Designing a minibinder for a HEAT repeat protein

The target is a HEAT repeat domain-containing protein from the PVC group.

Target sequence: MSSDLESRYLGWTSLHKMGLDKTEKALMKLISDKDRIKRARAAWCLGKMPGAGDKVISKISKDLDSDMRIVAIRLARQLGSNVESLINELSNDVSFQVKRECAIALRELDGENVAALWAKLALQHNGSDRWYLEALGIAADGNWDNCFKAWIEAGGKWDSKAGKDIVWRSRGKMAPEFLAKIVKGPNTNEEEKPRYMRAFDFHSGPEKDAALQSILLE

Starting binder: MKEIDPNMTLEELKERLKEILEEAIGGELDEAQEDYVDFIVDFAEALIEEGVSKEEAYEVAKAIIEQYIEALENGGAEFPFEIFIKKNFS

Predicted structure:
């Protein structure tokens, strides 16, 4: 530790005071570097400087590297700015890793557009990506009824391989009815039934009771 | 006391910053830390191209390394973003 007070003052936190225009231009050159690690570091540094965040996010959200598009999401969350707009932009990304980050970011937002964006991401679940399903579950926490309803209204196929995952993961009041339909339905073989029966353990109340009764009465 | 000379080449700056960091951590840099030093040097070069004096650019580079070292000593953990870089970009 050989730095004096002036040296510490000139670190990353001090760059705002040393001429933001030249610092911004220097970092903008590095955001276009062919080395994706240099791009990521430059974007993070510049994006956190006052007034630069939106420009940086707009540029790197269109980067050909999916990890750079994830940096855009993480930067927007850190800044608390334009997160919903960015999720809307990236919700149809070719990368499931990017869409998983969208789902995680979505949990921080409120409003009716949240359920619609959630449904859009849920429609893309393929039934084979457990981490994507878990991100959907986290995103819907505390909002399952709105999210599940939006997903059904958007054309979600509750009895498909992917749709049964969504129902299995759901913690809302609508799930017990659909769990019962899955257990009794033609698209669930005997080896699968225990999974959907055990999902009732996450539920309580009259919707669960009615659903279990419907299974027993057949 | 003055470990960075503005008459150094960028390559000499890189080696000196590496030495400063190695002394502070008590060992050789891993690949991610070497890449971070390279980034700092590239940033100093870009500042010079924008009209910042070599002396100022090199002092900025030194301050950035010292801030990184201080963060390691005070918390014992790397910055969360550098952890993300190590996991996803290497």
């Amino acid at each position: 530790m050989s730095s004096d007070l002036e040296s510490r003052y000139l670190g990353w936190t001090s760059l705002h005071k040393m001429g933001l225009d030249k610092t911004e231009k220097a970092l903008m050159k590095l955001i276009s570097d062919k080395d994706r690690i240099k791009r990521a570091r430059a974007a993070w540094c510049l994006g956190k400087m006052p007034g630069a965040g939106d420009k940086v996010i707009s540029k790197i959200s269109k980067d050909l590297d999916s990890d750079m598009r994830i940096v855009a999401i993480r930067l927007a969350r850190q800044l608390g700015s334009n997160v919903e707009s960015l999720i809307n932009e990236l919700s149809n990304d070719v990368s499931f890793q990017v869409k998983r980050e969208c789902a995680i970011a979505l949990r921080e937002l409120d409003g009716e557009n949240v359920a619609a964006l959630w449904a859009k991401l849920a429609l893309q679940h393929n039934g084979s990506d457990r981490w994507y399903l878990e991100a959907l579950g986290i995103a819907a926490d505390g909002n399952w009824d709105n999210c599940f309803k939006a997903w059904i209204e958007a054309g979600g196929k509750w009895d498909s391989k992917a749709g049964k995952d969504i129902v299995w993961r759901s913690r809302g009041k609508m799930a017990p009815e659909f769990l019962a339909k899955i257990v009794k339905g033609p698209n669930t073989n005997e080896e699968e039934k225990p999974r959907y029966m055990r999902a009732f353990d996450f539920h309580s109340g009259p919707e669960k009771d009615a659903a279990l009764q419907s299974i027993l009465l057949e | 006391m003055k470990e960075i000379d503005p008459n150094m080449t960028l390559e000499e700056l890189k080696e000196r910053l590496k030495e400063i960091l190695e002394e502070a951590i008590g060992g050789e840099l891993d690949e991610a830390q070497e890449d971070y030093v390279d980034f700092i040097v590239d940033f100093a070069e870009a500042l010079i191209e924008e009209g910042v004096s070599k002396e100022e650019a090199y002092e900025v580079a030194k301050a950035i390394i010292e801030q990184y070292i201080e963060a390691l000593e005070n918390g014992g953990a790397e910055f969360p973003f550098e952890i993300f870089i190590k996991k996803n970009f290497s």

Every structure and binding outcome here is a computational prediction, not a measurement.

Trial 1 makes the binder mutations Asn7Asp and Glu66Asp. Asn7 has no steady contact with the target, and Glu66 only grazes target Ser7. If both are introduced, the predicted verdict is no real change. Neither aspartate engages the target, so little seems to be at stake here. The starting binder remains the best design so far.

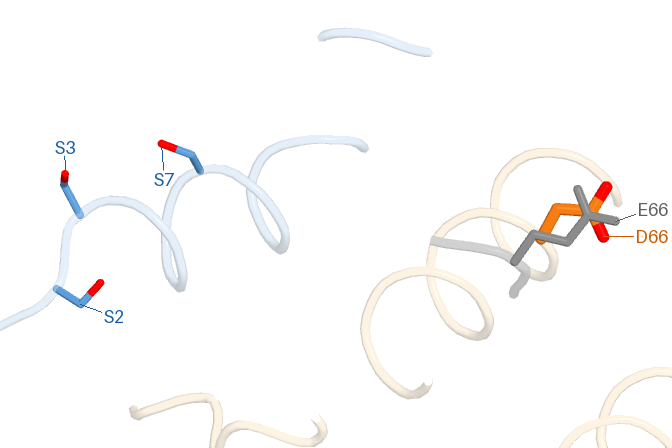
Glu66Asp near target Ser2, Ser3 and Ser7, with the old side chain gray, the new one orange and target residues blue. Dashes in these pictures mark polar contacts in a single prediction; the text follows the consensus of the predictions, so the two can differ.

Trial 2 tries Phe39Leu and Glu50Pro in the binder's second helix. Phe39 sits against target Trp12, Leu30, Arg41, Ala42 and Cys45, while Glu50 rests on target Lys25 and forms a salt bridge with Lys29. When these go in, predicted binding declines. The binder docks differently, with Leu39 reaching only Ala42 and Pro50 nothing. Leucine may underfill the ring's space, and proline can disturb a helix.

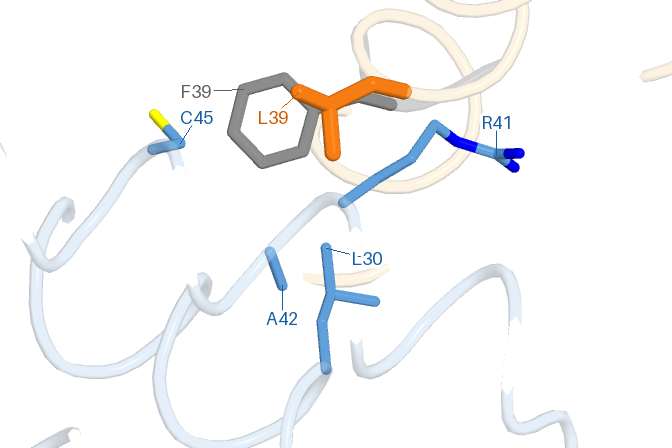
Phe39Leu with target Leu30, Arg41, Ala42 and Cys45.

Trial 3 pairs Phe39Tyr with Glu49Lys, which replaces another salt-bridge partner of target Lys29. For this variant, computed binding strength shrinks sharply. No reliable bound structure emerges. Tyrosine may push a hydroxyl into a largely nonpolar pocket, and Lys49 would face a like charge, but either could be responsible.

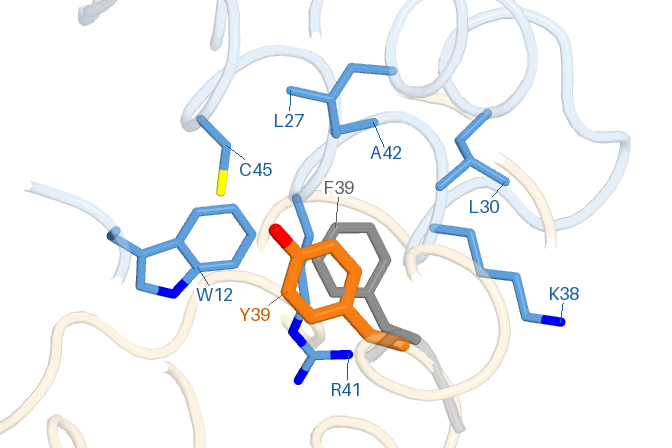
Phe39Tyr with target Trp12, Leu30, Arg41 and neighbors.

Trial 4 brings Ala46Thr and Asn88Gln. Ala46 touches target Ala26, and Asn88 hydrogen-bonds to the backbone of target Arg36. Swap these in and the design is predicted to be a weaker binder. Thr46 adds contacts with target Lys29 and Leu30, and Gln88 bonds to target Asp67 and Gln97 instead. However, binder Phe39 loses target Trp12, and binder Ala32 and Tyr36 lose target Arg41. The larger side chains may unsettle the fit nearby.

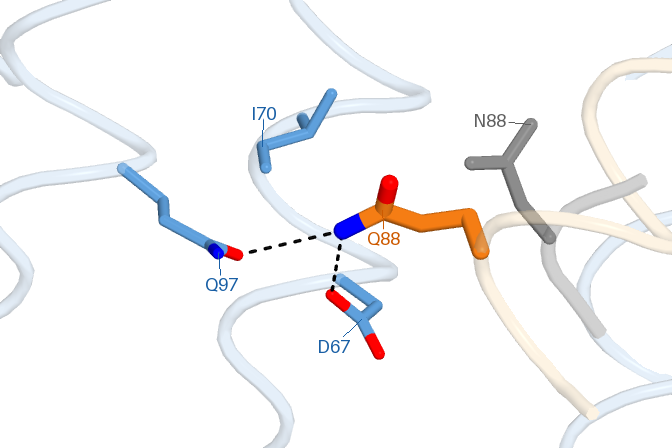
Asn88Gln with target Asp67, Ile70 and Gln97.

Trial 5 tests Asp35Asn and Leu47Gln. Binder Asp35 brushes target Ile37 and Arg41, and Leu47 lies against target Met18 and Ala26. Given these mutations, the model expects diminished binding. Asn35 only skims Arg41, Gln47 keeps Ala26 but loses Met18, and binder Glu50 loses its salt bridge. A polar amide is probably a poor match for that greasy spot.

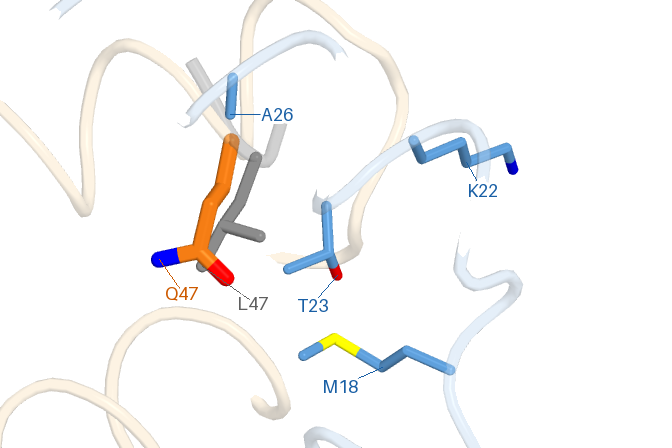
Leu47Gln with target Met18, Lys22, Thr23 and Ala26.

Trial 6 combines Glu50Leu, Glu73Lys and Phe81Leu. Glu50 pairs with target Lys29, Glu73 has no steady partner, and Phe81 nestles among target Ala40, Arg41, Trp44 and Val71. Together they leave the binder about as sticky as before in the prediction. The pose shifts, placing Leu50 against target Lys25 and Ala26 and Leu81 against Cys45, while Lys73 stays free. New nonpolar contacts may offset the lost ones.

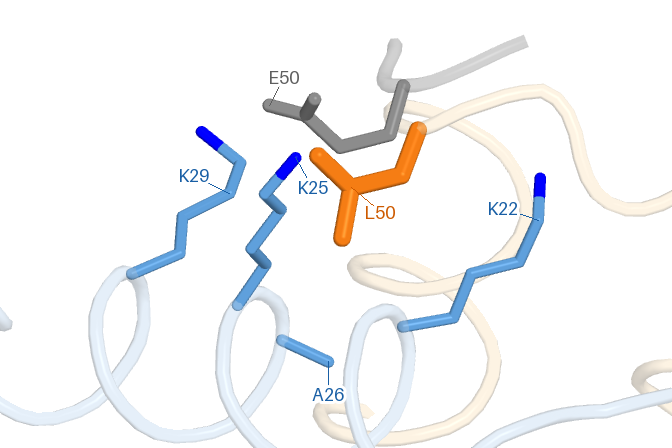
Glu50Leu with target Lys22, Lys25, Ala26 and Lys29.

Trial 7 makes Asp35Glu, beside target Ile37 and Arg41, and Asp42Asn, which replaces a salt-bridge partner of target Lys38. If they are introduced, the computed verdict is little change. The longer Glu35 forms a salt bridge with Arg41, and Asn42 still touches Lys38. Binder Asp38 now pairs with that lysine, which may explain why the charge at position 42 is dispensable.

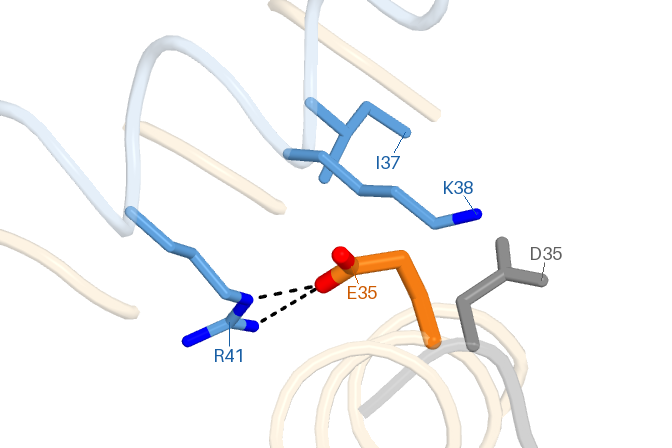
Asp35Glu with target Ile37, Lys38 and Arg41.

Trial 8 introduces Tyr36Leu, Phe43Asn and Gln67Glu. Tyr36 leans on target Arg41, Phe43 contacts target Trp12, Leu15, Ala26, Leu27 and Leu30, and Gln67 hydrogen-bonds to the Trp12 backbone. When all three enter the best design so far, predicted binding declines steeply. The complex cannot be modelled with confidence. The main suspect is the small, polar asparagine replacing a ring in a hydrophobic pocket.

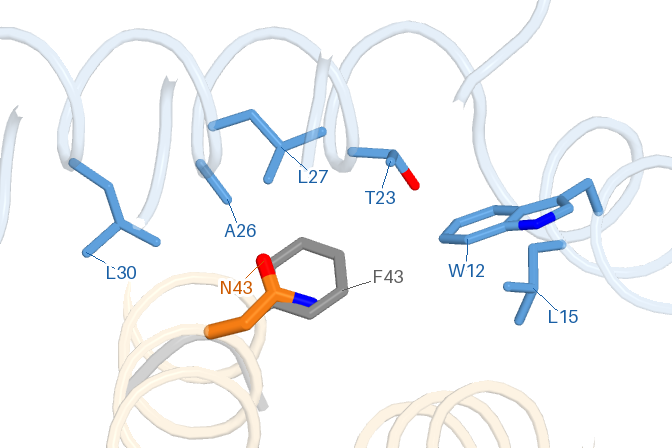
Phe43Asn with target Trp12, Leu15, Leu27, Leu30 and neighbors.

Trial 9 repeats Tyr36Leu and Glu66Asp, adding Phe84Leu where the ring meets target Ile70, Val71 and Arg74. For this variant, predicted binding strength persists. In a shifted pose, Leu36 just grazes target Arg41, and Asp66 and Leu84 have no steady partners. The contacts do not explain the tolerance, but it suggests Tyr36Leu was not the main problem in trial 8.

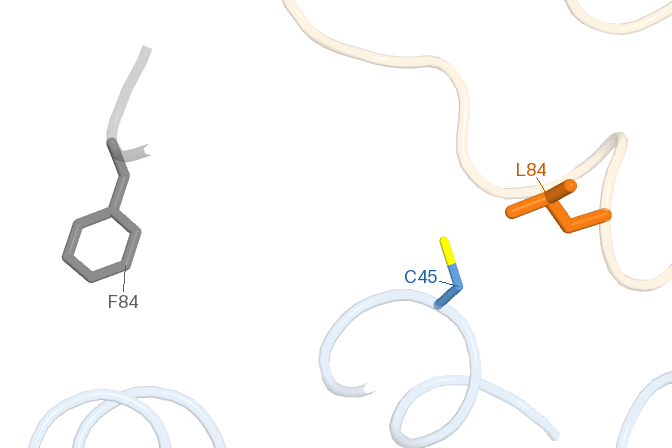
Phe84Leu with target Cys45.

Trial 10 tries Leu47Ile and Glu50Arg, replacing residues that touch target Met18 and Ala26, and Lys25 and Lys29, respectively. Swap them in and the modelled binder ends up much weaker. The pose moves: Ile47 keeps only Met18, Arg50 lies against Lys25 and Ala26, and binder Phe39 and Phe43 both lose target Trp12. Since losing the Glu50 salt bridge was tolerated in trial 6, the likelier causes are a positive charge among lysines or isoleucine's branched shape.

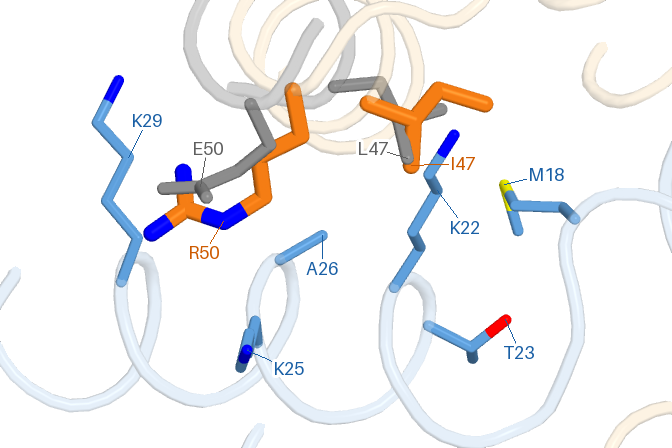
Glu50Arg and Leu47Ile with target Met18, Lys25, Ala26, Lys29 and neighbors.

Trial 11 makes Ile65Leu, at a position with no steady target contact, and Phe84Met, over target Ile70, Val71 and Arg74. Given this pair, the model expects essentially unaltered binding. Leu65 stays out of the interface, while Met84 touches target Trp44 and Val71. A flexible nonpolar chain seems an adequate substitute for this ring.

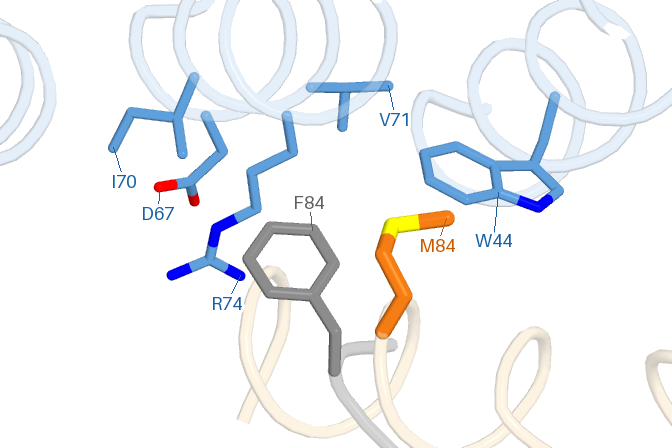
Phe84Met with target Trp44, Ile70, Val71, Arg74 and Asp67.

Trial 12 combines Phe39Tyr, Phe43Lys and Glu50Asp. Both rings contact target Trp12 and Leu30, and Glu50 pairs with target Lys29. These mutations render the binder far less sticky in the prediction. No trustworthy pose is found. Burying a lysine among hydrophobic residues is probably costly, though Phe39Tyr also accompanied a large drop in trial 3.

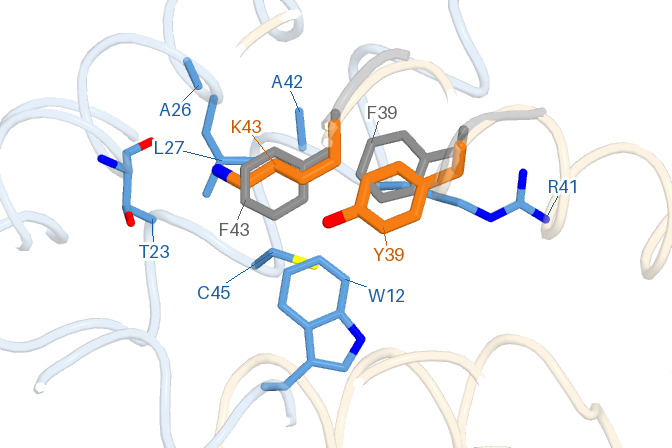
Phe39Tyr and Phe43Lys with target Trp12, Ala26, Leu27, Arg41 and neighbors.

Trial 13 makes Lys87Glu and Asn88Ala in the binder's fourth helix. Lys87 has no steady partner, and Asn88 bonds to the backbone of target Arg36. If both are introduced, the predicted verdict is improvement. Glu87 forms a salt bridge with target Arg74, and Ala88 lightly touches target Asp67, Ile70, Val71 and Arg74. Binder Phe81 also gains target Ile37, and Phe84 gains Trp44. The charge reversal plausibly helps, although the mutations arrive together. Both are carried forward in the new best design so far.

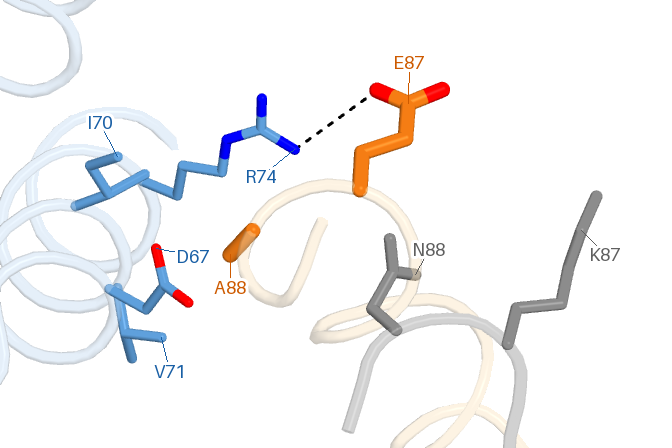
Asn88Ala and Lys87Glu with target Asp67, Ile70, Val71 and Arg74.

Trial 14 tests Pro80Phe, Phe84Arg and Phe89Asp. Pro80 touches target Trp44, Phe84 covers target Trp44, Val71, Arg74 and Leu75, and Phe89 lies among target Arg36, Ile37, Ala40, Asp67, Met68 and Val71. When these enter the best design so far, computed binding declines. The pose shifts and none of the new residues holds a steady contact. Two charged side chains are probably ill suited to this largely nonpolar surface.

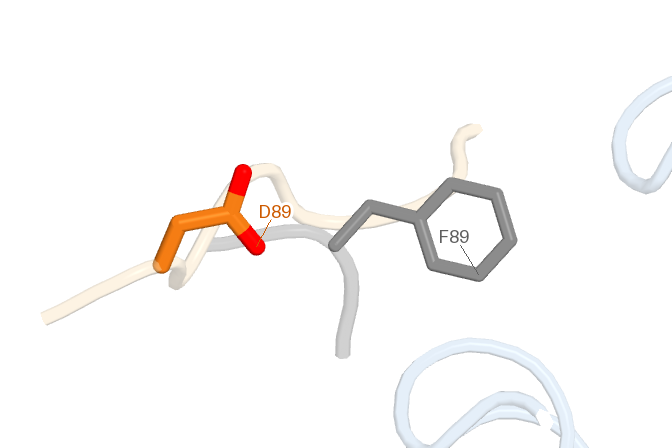
Phe89Asp, with no target residue close enough to draw.

Trial 15 brings Tyr36Leu, Phe43Arg and Ile83Met. Tyr36 now hydrogen-bonds to target Trp12 as well as touching Arg41, Phe43 fills its pocket by target Leu27 and Leu30, and Ile83 has no steady contact. For this variant, predicted binding strength shrinks drastically. There is no dependable pose to inspect. As with asparagine and lysine, the likely problem is a polar group in the Phe43 pocket.

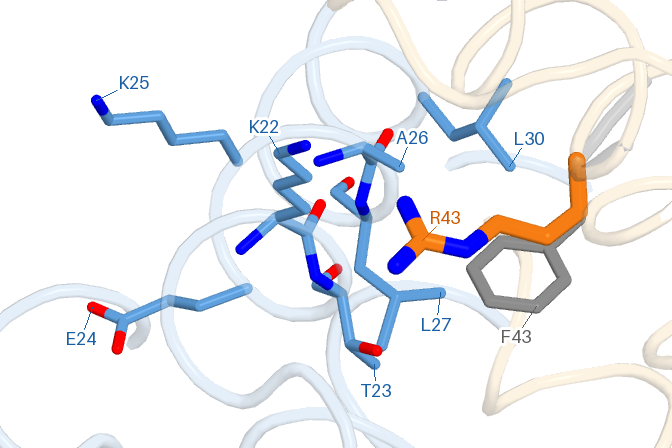
Phe43Arg with target Thr23, Ala26, Leu27, Leu30 and neighbors.

Trial 16 pairs Phe84Met with Ala88Asn, restoring the original asparagine. Both old residues sit by target Val71 and Arg74, with Ala88 only lightly engaged. Swap these in and the variant is predicted to bind much like the best design so far. Met84 touches target Trp44 and Val71, and Asn88 hydrogen-bonds to target Arg74 and the Asp67 backbone. This hints that Glu87 mattered more than Ala88 in trial 13. Neither mutation is kept.

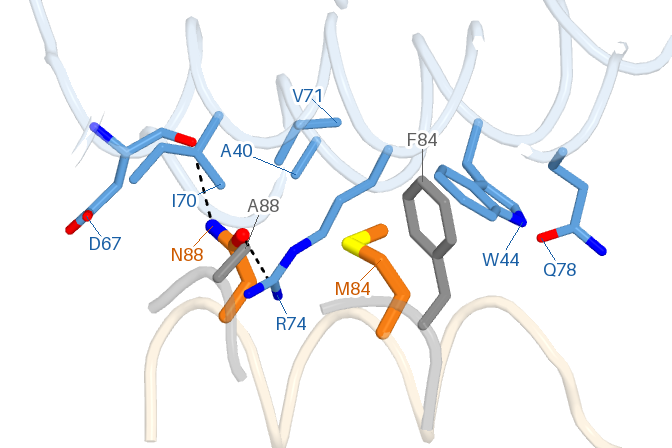
Phe84Met and Ala88Asn with target Trp44, Asp67, Val71, Arg74 and neighbors.

Trial 17 combines Phe39Ala, Ala46Asn and Glu49Lys. Phe39 contacts target Trp12, Leu30, Lys38, Arg41 and Ala42, Ala46 meets target Ala26, and Glu49 pairs with target Lys29. Given these three, the model expects greatly diminished binding. It finds no convincing placement. An emptied pocket, crowding at Ala26 and repulsion from Lys29 could all contribute.

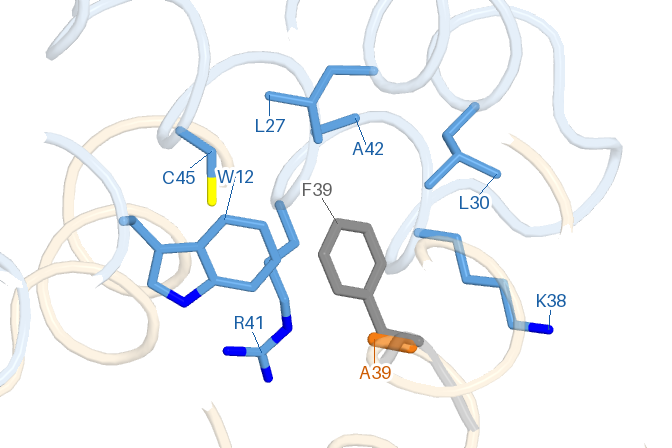
Phe39Ala with target Trp12, Leu30, Arg41 and neighbors.

Trial 18 makes Met1Gly, Asp42Ser and Phe84Met. Met1 has no steady contact, Asp42 pairs with target Lys38 but also sits near the like charge of target Asp33, and Phe84 covers target Trp44, Val71, Arg74 and Leu75. The three render the binder stickier in the prediction. Gly1 stays free, Ser42 hydrogen-bonds to Lys38 and touches target Leu30, and Met84 keeps Trp44, Val71 and Arg74. Phe84Met appeared in two neutral trials, so the serine is the likeliest contributor. Relief of repulsion alone may not explain it, since Asn42 brought no gain in trial 7. All three mutations are carried forward.

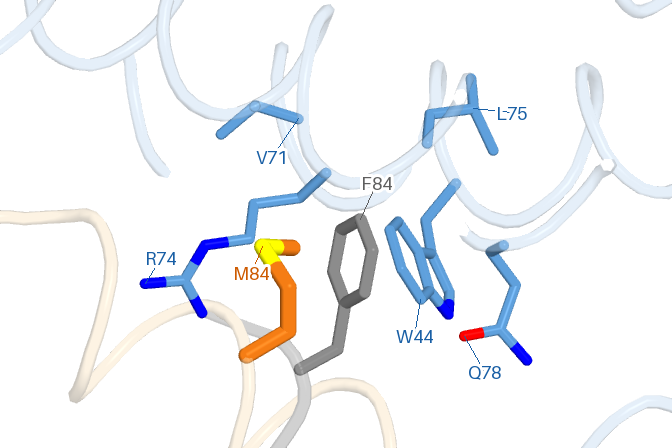
Phe84Met with target Trp44, Val71, Arg74, Leu75 and Gln78.

This is the best design overall. It carries Met1Gly, Asp42Ser, Phe84Met, Lys87Glu and Asn88Ala, has a confidently modelled interface, and is predicted to bind far better than the starting binder.

Final sequence: GKEIDPNMTLEELKERLKEILEEAIGGELDEAQEDYVDFIVSFAEALIEEGVSKEEAYEVAKAIIEQYIEALENGGAEFPFEIMIKEAFS

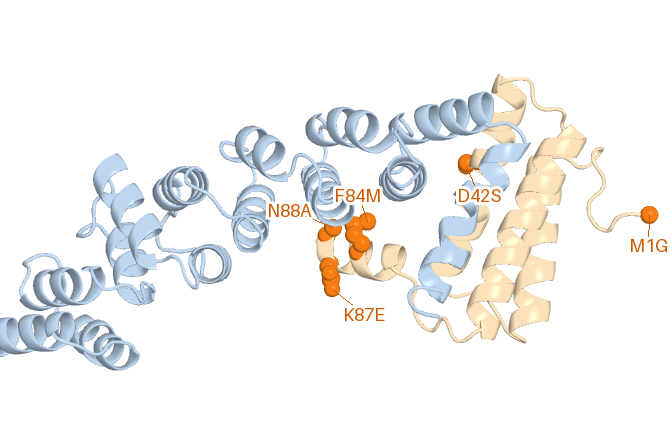
The final complex, with the target pale blue, the binder pale orange and side chains that differ from the start as orange spheres.

The predictions favor a binder anchored by Phe39 and Phe43 on the hydrophobic surface around target Trp12 and Leu30. Every variant that replaced either ring fared worse, though always with other mutations present. Next to them, the favored designs keep a small Ala46 and a nonpolar Leu47 against target Ala26. A second patch, around target Ile37, Trp44 and Val71, is covered by binder Phe81, Met84 and Phe89. It seems more forgiving, accepting leucine at 81 and leucine, methionine or phenylalanine at 84.

Around these patches the target presents positive charges. The predictions favor acidic binder residues to meet them: Glu49 and Glu50 for Lys29, Asp38 for Lys38, Glu82 for Arg41 and Glu87 for Arg74. A small neutral serine appears to suit binder position 42, between opposite target charges. They disfavor polar or charged replacements for Phe43, charged residues at 84 and 89, and positive side chains at 49 and 50, facing the target's lysines.